# A nanobody against Hypoxic response protein 1

The nanobody covered a mixed surface on Hypoxic response protein 1 from Myxococcota. A target loop presented a proline and two aromatic rings, while neighbouring helices and strands supplied lysine, arginine, histidine and several acidic side chains.

Target sequence: MRRIPRIKTVMTPFPYSIAPSASLDDAQAMMRDHDIRHLPVCEDHVVVGVLSDRELRVGLALTDRIALTVAEICLKAPLLVDLEQRLDDVATLMATHRVGSAIVMRGDKLSGILTTTDVCRLLAELLREVGSEEDDDVA

Starting nanobody: QLQLVESGGGLVQAGGSLRLSCTASGSSRYMGWFRQGPGKEREFVAVIDFKIDKIYYVDSVKGRFTISRDNAKNTLYLQMNSLKSEDTAVYYCAAGETGIAEEYNYWGKGTRVTVSS

Predicted starting complex, target first:
Amino acid sequence: MRRIPRIKTVMTPFPYSIAPSASLDDAQAMMRDHDIRHLPVCEDHVVVGVLSDRELRVGLALTDRIALTVAEICLKAPLLVDLEQRLDDVATLMATHRVGSAIVMRGDKLSGILTTTDVCRLLAELLREVGSEEDDDVA
Amino acid sequence: QLQLVESGGGLVQAGGSLRLSCTASGSSRYMGWFRQGPGKEREFVAVIDFKIDKIYYVDSVKGRFTISRDNAKNTLYLQMNSLKSEDTAVYYCAAGETGIAEEYNYWGKGTRVTVSS
């Protein structure tokens, strides 16, 4: 507990991604089938955006009037962080930028995603440690 | 010093099933299966994060493959059902302390799975 975790140890690894040309129905199926609410948007191995279930719901409500793809509804400036950054720094960036996810990169390569759900799980773990008997001798 | 030994590979007809086993000499936070098909890069197939008990599958195998562990925690299984020709690959058991495939430090020698039509 003395060392602040690096993102690579707390992130969701093996992220699913979706092409910007993909249909909104494909995005919806992917989020449903994998029980996720955020998808990095990638073209030719480059992260070009992020799609959340919020943008997807809005886009689907408009589909009868306008033909839309992931490219037209995704956030084009996702929060990108390096896998070696500290959790406190990344959590601060997420709060400051009011985003529900940070896309985790190793150089130019998509390596993971950190969501507010991940942050909440980690906070709960920390609070249980602080709120229990704090002696090192708990077996 | 973690040693991983795969077994269970072989020749199987399309639509068939096969069960791979990986016996480990110890434990790691992440353990799972990767594969390398002919002319392709190695890709993850299924991985367990033992700290949070979460399982990850590559999209192409979800619903067909099931990763599981022995109660003794020394053997990892990959049950492969509804096999397709594109599942033909050398399957590797691997272990690491992060979810980053390039940082996995322990790999088995691999077991070949061939799916024939």

Every structure and outcome described here was computed rather than measured. Residues are numbered sequentially along each chain, not by an antibody scheme. Each trial altered the running best, initially the starting nanobody, and was compared with it.

## Trial 1: Y56W and E103Q

Y56W with E103Q gave a far poorer predicted binder. Binder Y56, just after CDR2, had rested against target P13 and F14, while E103 in CDR3 had formed a salt bridge with target K8. Tryptophan added bulk and glutamine removed a charge, but the variant could not be placed reliably, leaving the cause uncertain.

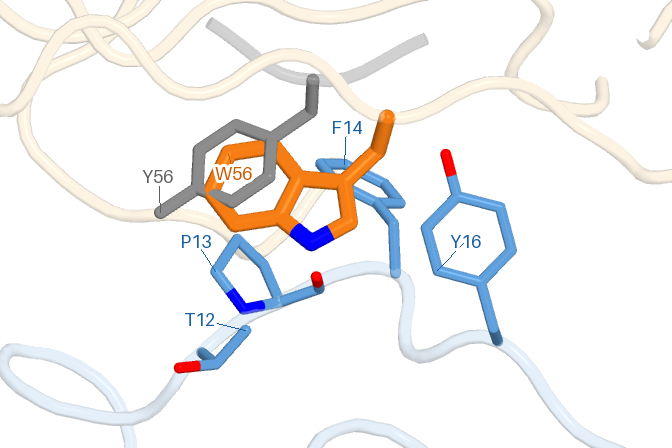
Y56W near target P13 and F14, with the old side chain gray, the new one orange and target residues blue. Here and below, any dashes link polar atoms that lie close in one sampled model; only those that persist from model to model count as bonds in the text.

## Trial 2: R29K and Y56P

Together, R29K and Y56P were predicted to destabilize the complex greatly. Binder R29 in CDR1 had donated a hydrogen bond to the backbone of target T9. Lysine offers fewer donors, and proline lacks the aromatic ring that had met target P13 and F14. No dependable pose emerged to explain the result.

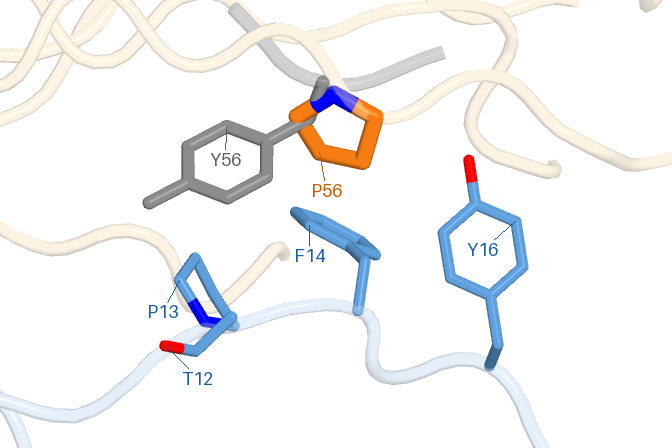
Y56P beside target T12, P13, F14 and Y16.

## Trial 3: E102T

E102T made a poorer predicted binder. This CDR3 glutamate had formed salt bridges with target strand residues R106 and K109, whereas threonine made only a hydrogen bond to R106. A short, neutral side chain probably complemented this positive patch less well.

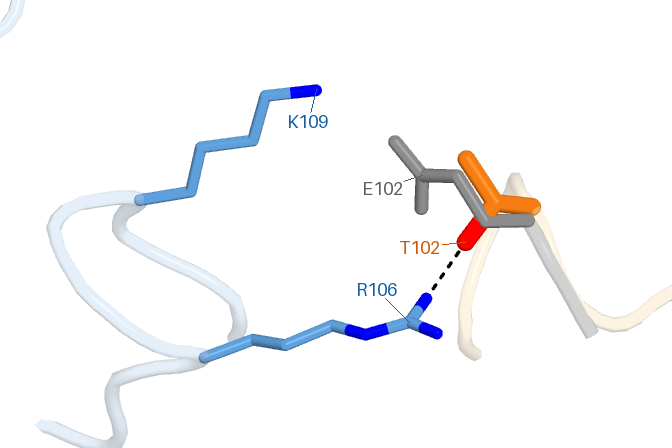
E102T with target R106 and K109.

## Trial 4: Y56L and E102Y

The variant carrying Y56L and E102Y was a much poorer predicted binder. It gave up both the ring facing target P13 and F14 and the negative charge facing target R106 and K109. Either loss could have mattered, but its placement was too uncertain to reveal new contacts.

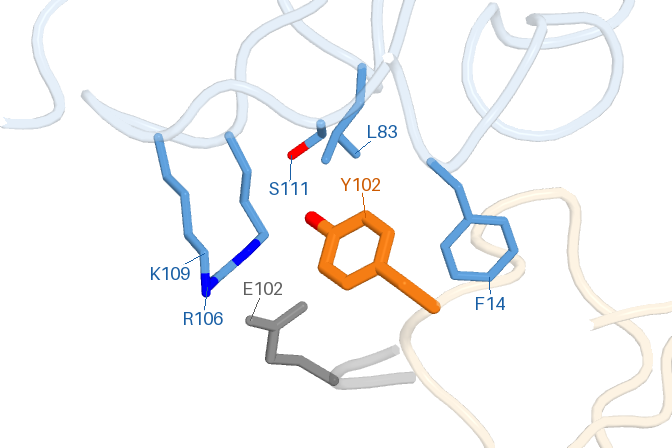
E102Y laid onto the earlier design's pose, near target R106 and K109.

## Trial 5: I52R

I52R was predicted to stabilize the complex and was carried forward. In CDR2, isoleucine had only grazed target R121, while arginine lay against it despite their like charges. Arginines can stack through their flat ends, so the longer reach and added contact may have outweighed the repulsion.

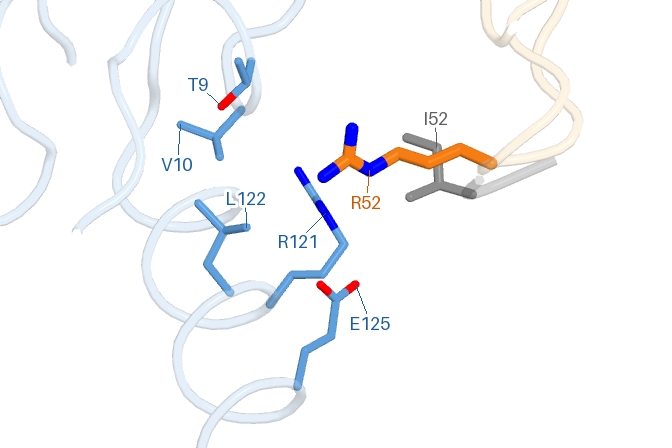
I52R near target R121, L122 and E125.

## Trial 6: G99D and I100P

Combining G99D and I100P in CDR3 produced a far poorer predicted binder. Binder D99 gained a salt bridge with target R106, but P100 touched only target P13, abandoning isoleucine's contacts with target K8, M11 and L83. Binder R52 also left target R121. Removing a flexible glycine and adding a rigid proline may have reshaped the loop.

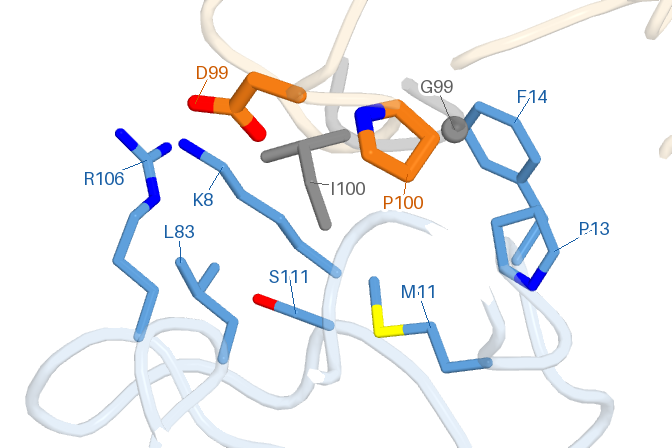
G99D and I100P among target K8, M11, P13, L83 and R106.

## Trial 7: I100D and Y104F

I100D with Y104F yielded a better predicted binder, which became the running best. Binder D100 gave up packing with target K8 and M11 but kept L83, adding a salt bridge to target R106 and a hydrogen bond to target S111. Binder F104 settled against target F14, which tyrosine had scarcely reached.

Elsewhere, binder G99 gained a backbone hydrogen bond with target K8, and binder Y30 drew away from target P13. Both charge pairing and aromatic packing plausibly helped, but their contributions could not be separated.

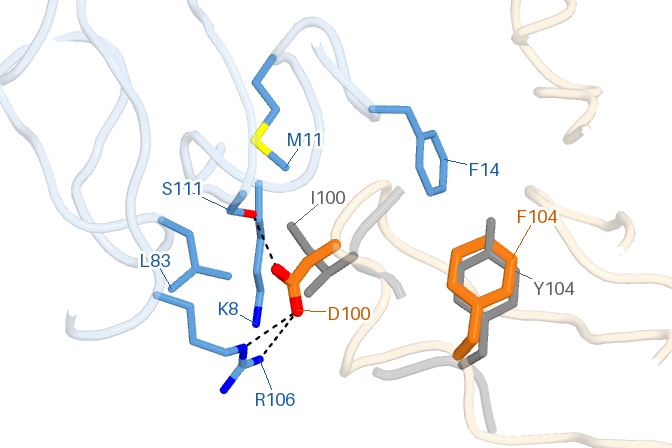
I100D and Y104F with target F14, L83, R106 and S111.

## Trial 8: R52I and D100I

The reversions R52I and D100I were predicted to destabilize the complex. In the running best, binder R52 now formed a salt bridge with target helix residue E125; isoleucine found no lasting partner. Binder I100 regained target K8 and M11 but lost the polar bonds to target R106 and S111. This suggested a preference for polar groups at one or both positions.

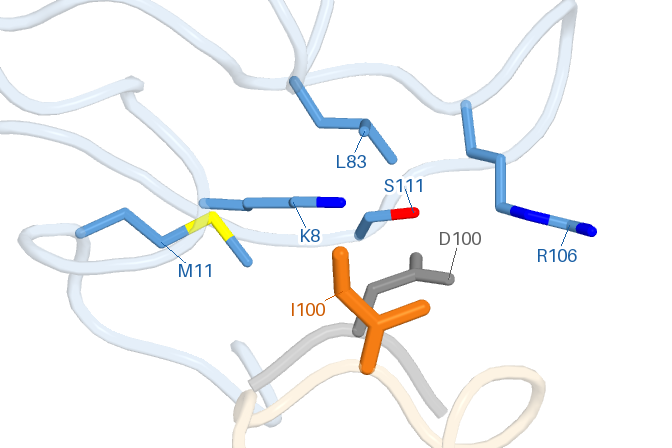
D100I among target K8, M11, L83, R106 and S111.

## Trial 9: T98V and N105E

T98V and N105E left predicted binding about the same, and neither was kept. In CDR3, valine lay against target K8 as the similarly shaped threonine had, while binder position 105 made no persistent contact in either form. Binder G99's backbone hydrogen bond disappeared, suggesting that it was dispensable.

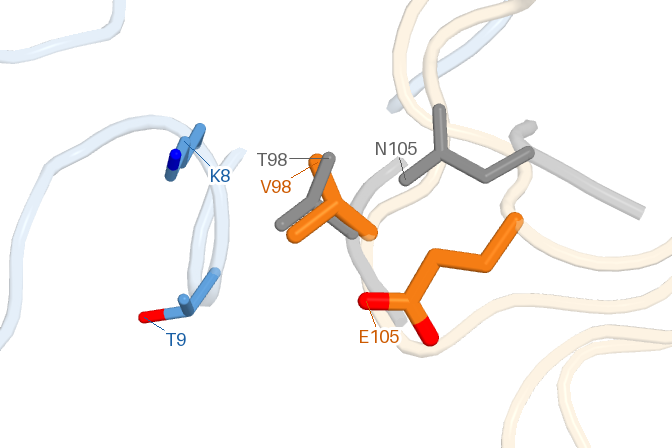
T98V and N105E with target K8 and T9.

## Trial 10: G99A

G99A alone was predicted to destabilize the complex severely. Alanine kept the backbone hydrogen bond with target K8 and even added packing against target M11 and P13, so the contacts did not explain the loss. CDR3 may have needed a backbone shape or close fit that only glycine readily allows.

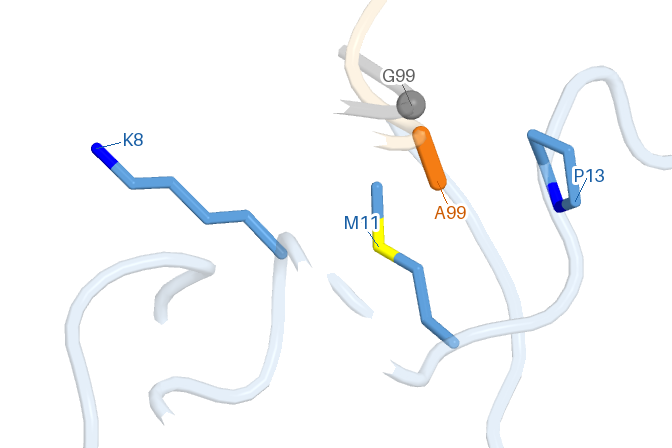
G99A beside target K8, M11 and P13.

## Trial 11: R52Y and T98N

With R52Y and T98N, predicted stability was essentially unchanged, and the running best stayed. Binder Y52 replaced the salt bridge to target E125 with packing and hydrogen bonds to both R121 and E125, while binder K51 took over the charge pairing. Binder N98 touched target T9 as well as K8. The new interactions apparently balanced those lost.

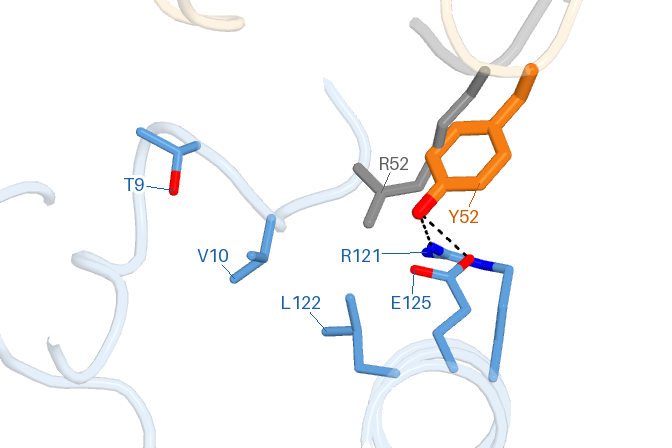
R52Y near target R121, L122 and E125.

## Trial 12: Y30T and G99I

A far poorer predicted binder resulted from Y30T and G99I. Binder Y30 had only brushed target P13, whereas G99 had bonded to the backbone of target K8. The variant had no trustworthy pose. Given the result with alanine, isoleucine at 99 was the likelier cause, although Y30T was not tested alone.

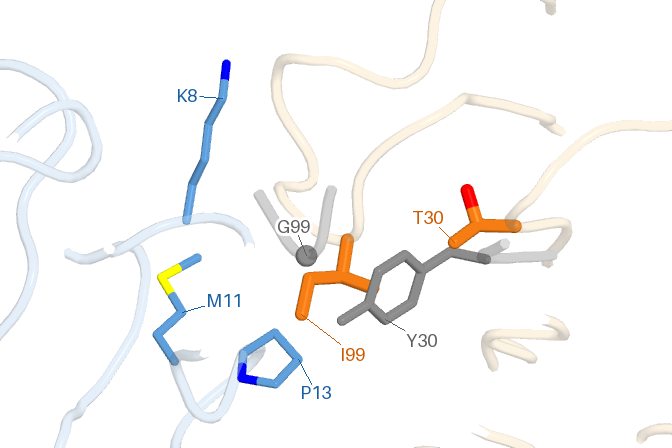
G99I and Y30T with target K8, M11 and P13.

## Trial 13: V47M and R52V

V47M plus R52V was predicted to destabilize the complex strongly. Valine at 52 lost the salt bridge to target E125 without replacing it. Binder framework position 47 still touched target F14, but binder Y56 no longer did. Crowding by the longer methionine, the lost charge pair, or both could have been responsible.

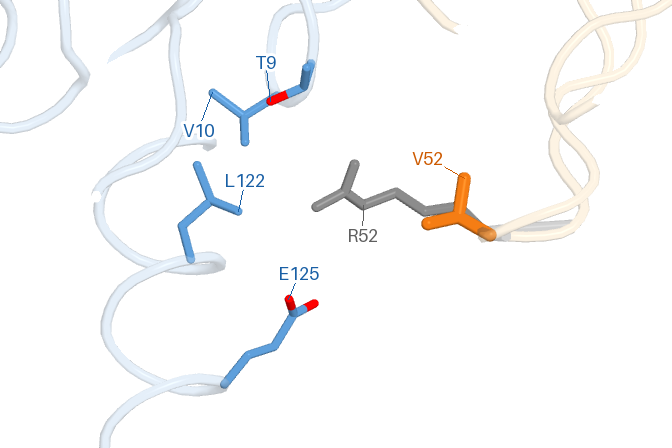
R52V near target L122 and E125.

## Trial 14: T98S and A101V

T98S with A101V gave a comparable predicted binder and was not carried forward. Serine preserved the contact with target K8, and binder position 101 exchanged a glancing contact with target F14 for one with R106. Neither side chain appeared tightly constrained.

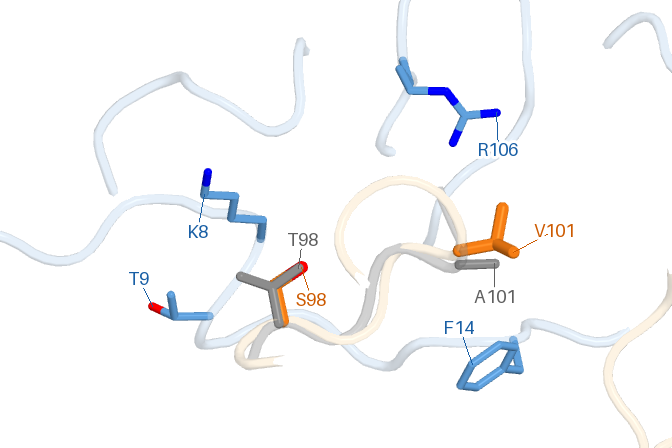
T98S and A101V with target K8, T9, F14 and R106.

## Trial 15: Y56P

On its own, Y56P made a much poorer predicted binder. Proline still met target F14 but lost P13. Binder R52 also lost its salt bridge to target E125, and binder D59 its contacts with target Y16 and H34. Proline may therefore have disturbed the surrounding backbone as well as removing a broad packing surface.

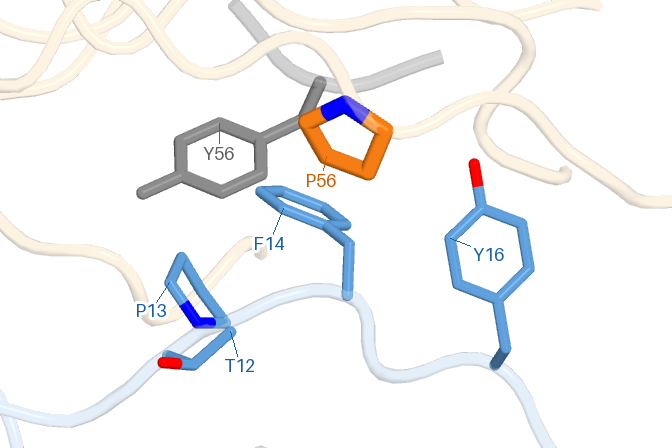
Y56P with target P13, F14 and Y16.

## Trial 16: I55T and T98V

I55T and T98V were predicted neither to stabilize nor to destabilize the complex appreciably, and were dropped. Binder position 55, at the end of CDR2, had no regular target partner before or after. Valine at 98 again preserved packing with target K8, suggesting that threonine's hydroxyl was unnecessary there.

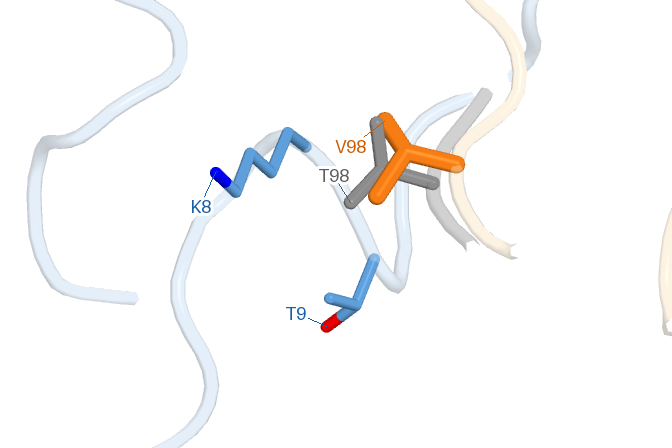
T98V beside target K8 and T9.

## Trial 17: R52Y

R52Y alone gave about as good a predicted binder, so arginine remained. Tyrosine again packed against and hydrogen-bonded to target R121 and E125, and binder K51 took up the salt bridge to E125. Either long, polar-tipped side chain seemed able to serve here.

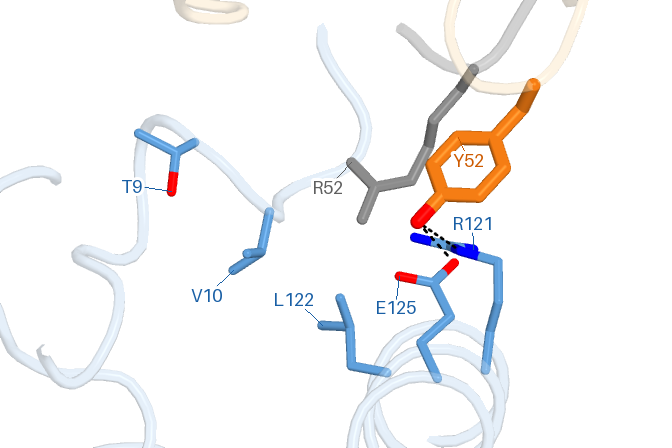
R52Y among target T9, V10, R121, L122 and E125.

## What this target wants from a binder

The overall best design came from trial 7 and carried I52R, I100D and Y104F. It was a far better predicted binder than the starting nanobody, with a confidently modelled interface.

Final nanobody: QLQLVESGGGLVQAGGSLRLSCTASGSSRYMGWFRQGPGKEREFVAVIDFKRDKIYYVDSVKGRFTISRDNAKNTLYLQMNSLKSEDTAVYYCAAGETGDAEEFNYWGKGTRVTVSS

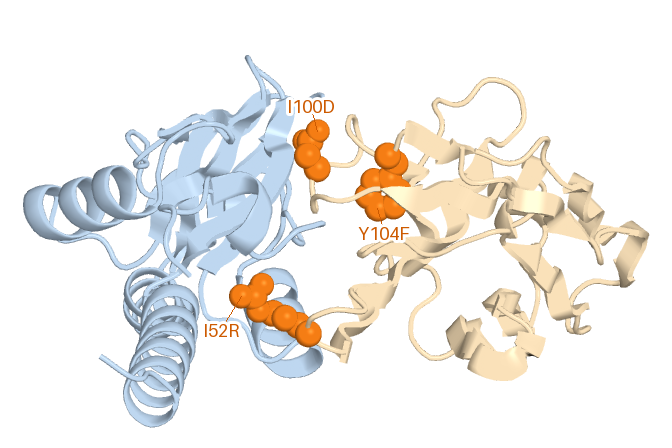
The whole final complex, with the target pale blue, the binder pale orange and side chains that differ from the start as orange spheres.

The predictions favored a hydrophobic, largely aromatic enclosure for target F14, built from binder F34, F44, V47, Y56 and F104, with Y56 also covering target P13. Around it, binder R29 and Y57 hydrogen-bonded to target T9 and Y16 respectively, and binder D59 and K62 to target H34.

They also favored an acidic CDR3 facing the target's positive residues. Binder D100 paired with target R106 and S111, binder E103 paired with target K8 and R106, and glutamate outperformed threonine at 102. At binder position 52, arginine or tyrosine suited the region around target R121 and E125, which isoleucine and valine hardly reached. Binder positions 55, 98, 101 and 105 tolerated the substitutions tried, though only in pairs was this tested.

The clearest changes to avoid were replacing binder G99 or Y56. Every variant that did so was a far poorer predicted binder, and G99A and Y56P were each sufficient alone.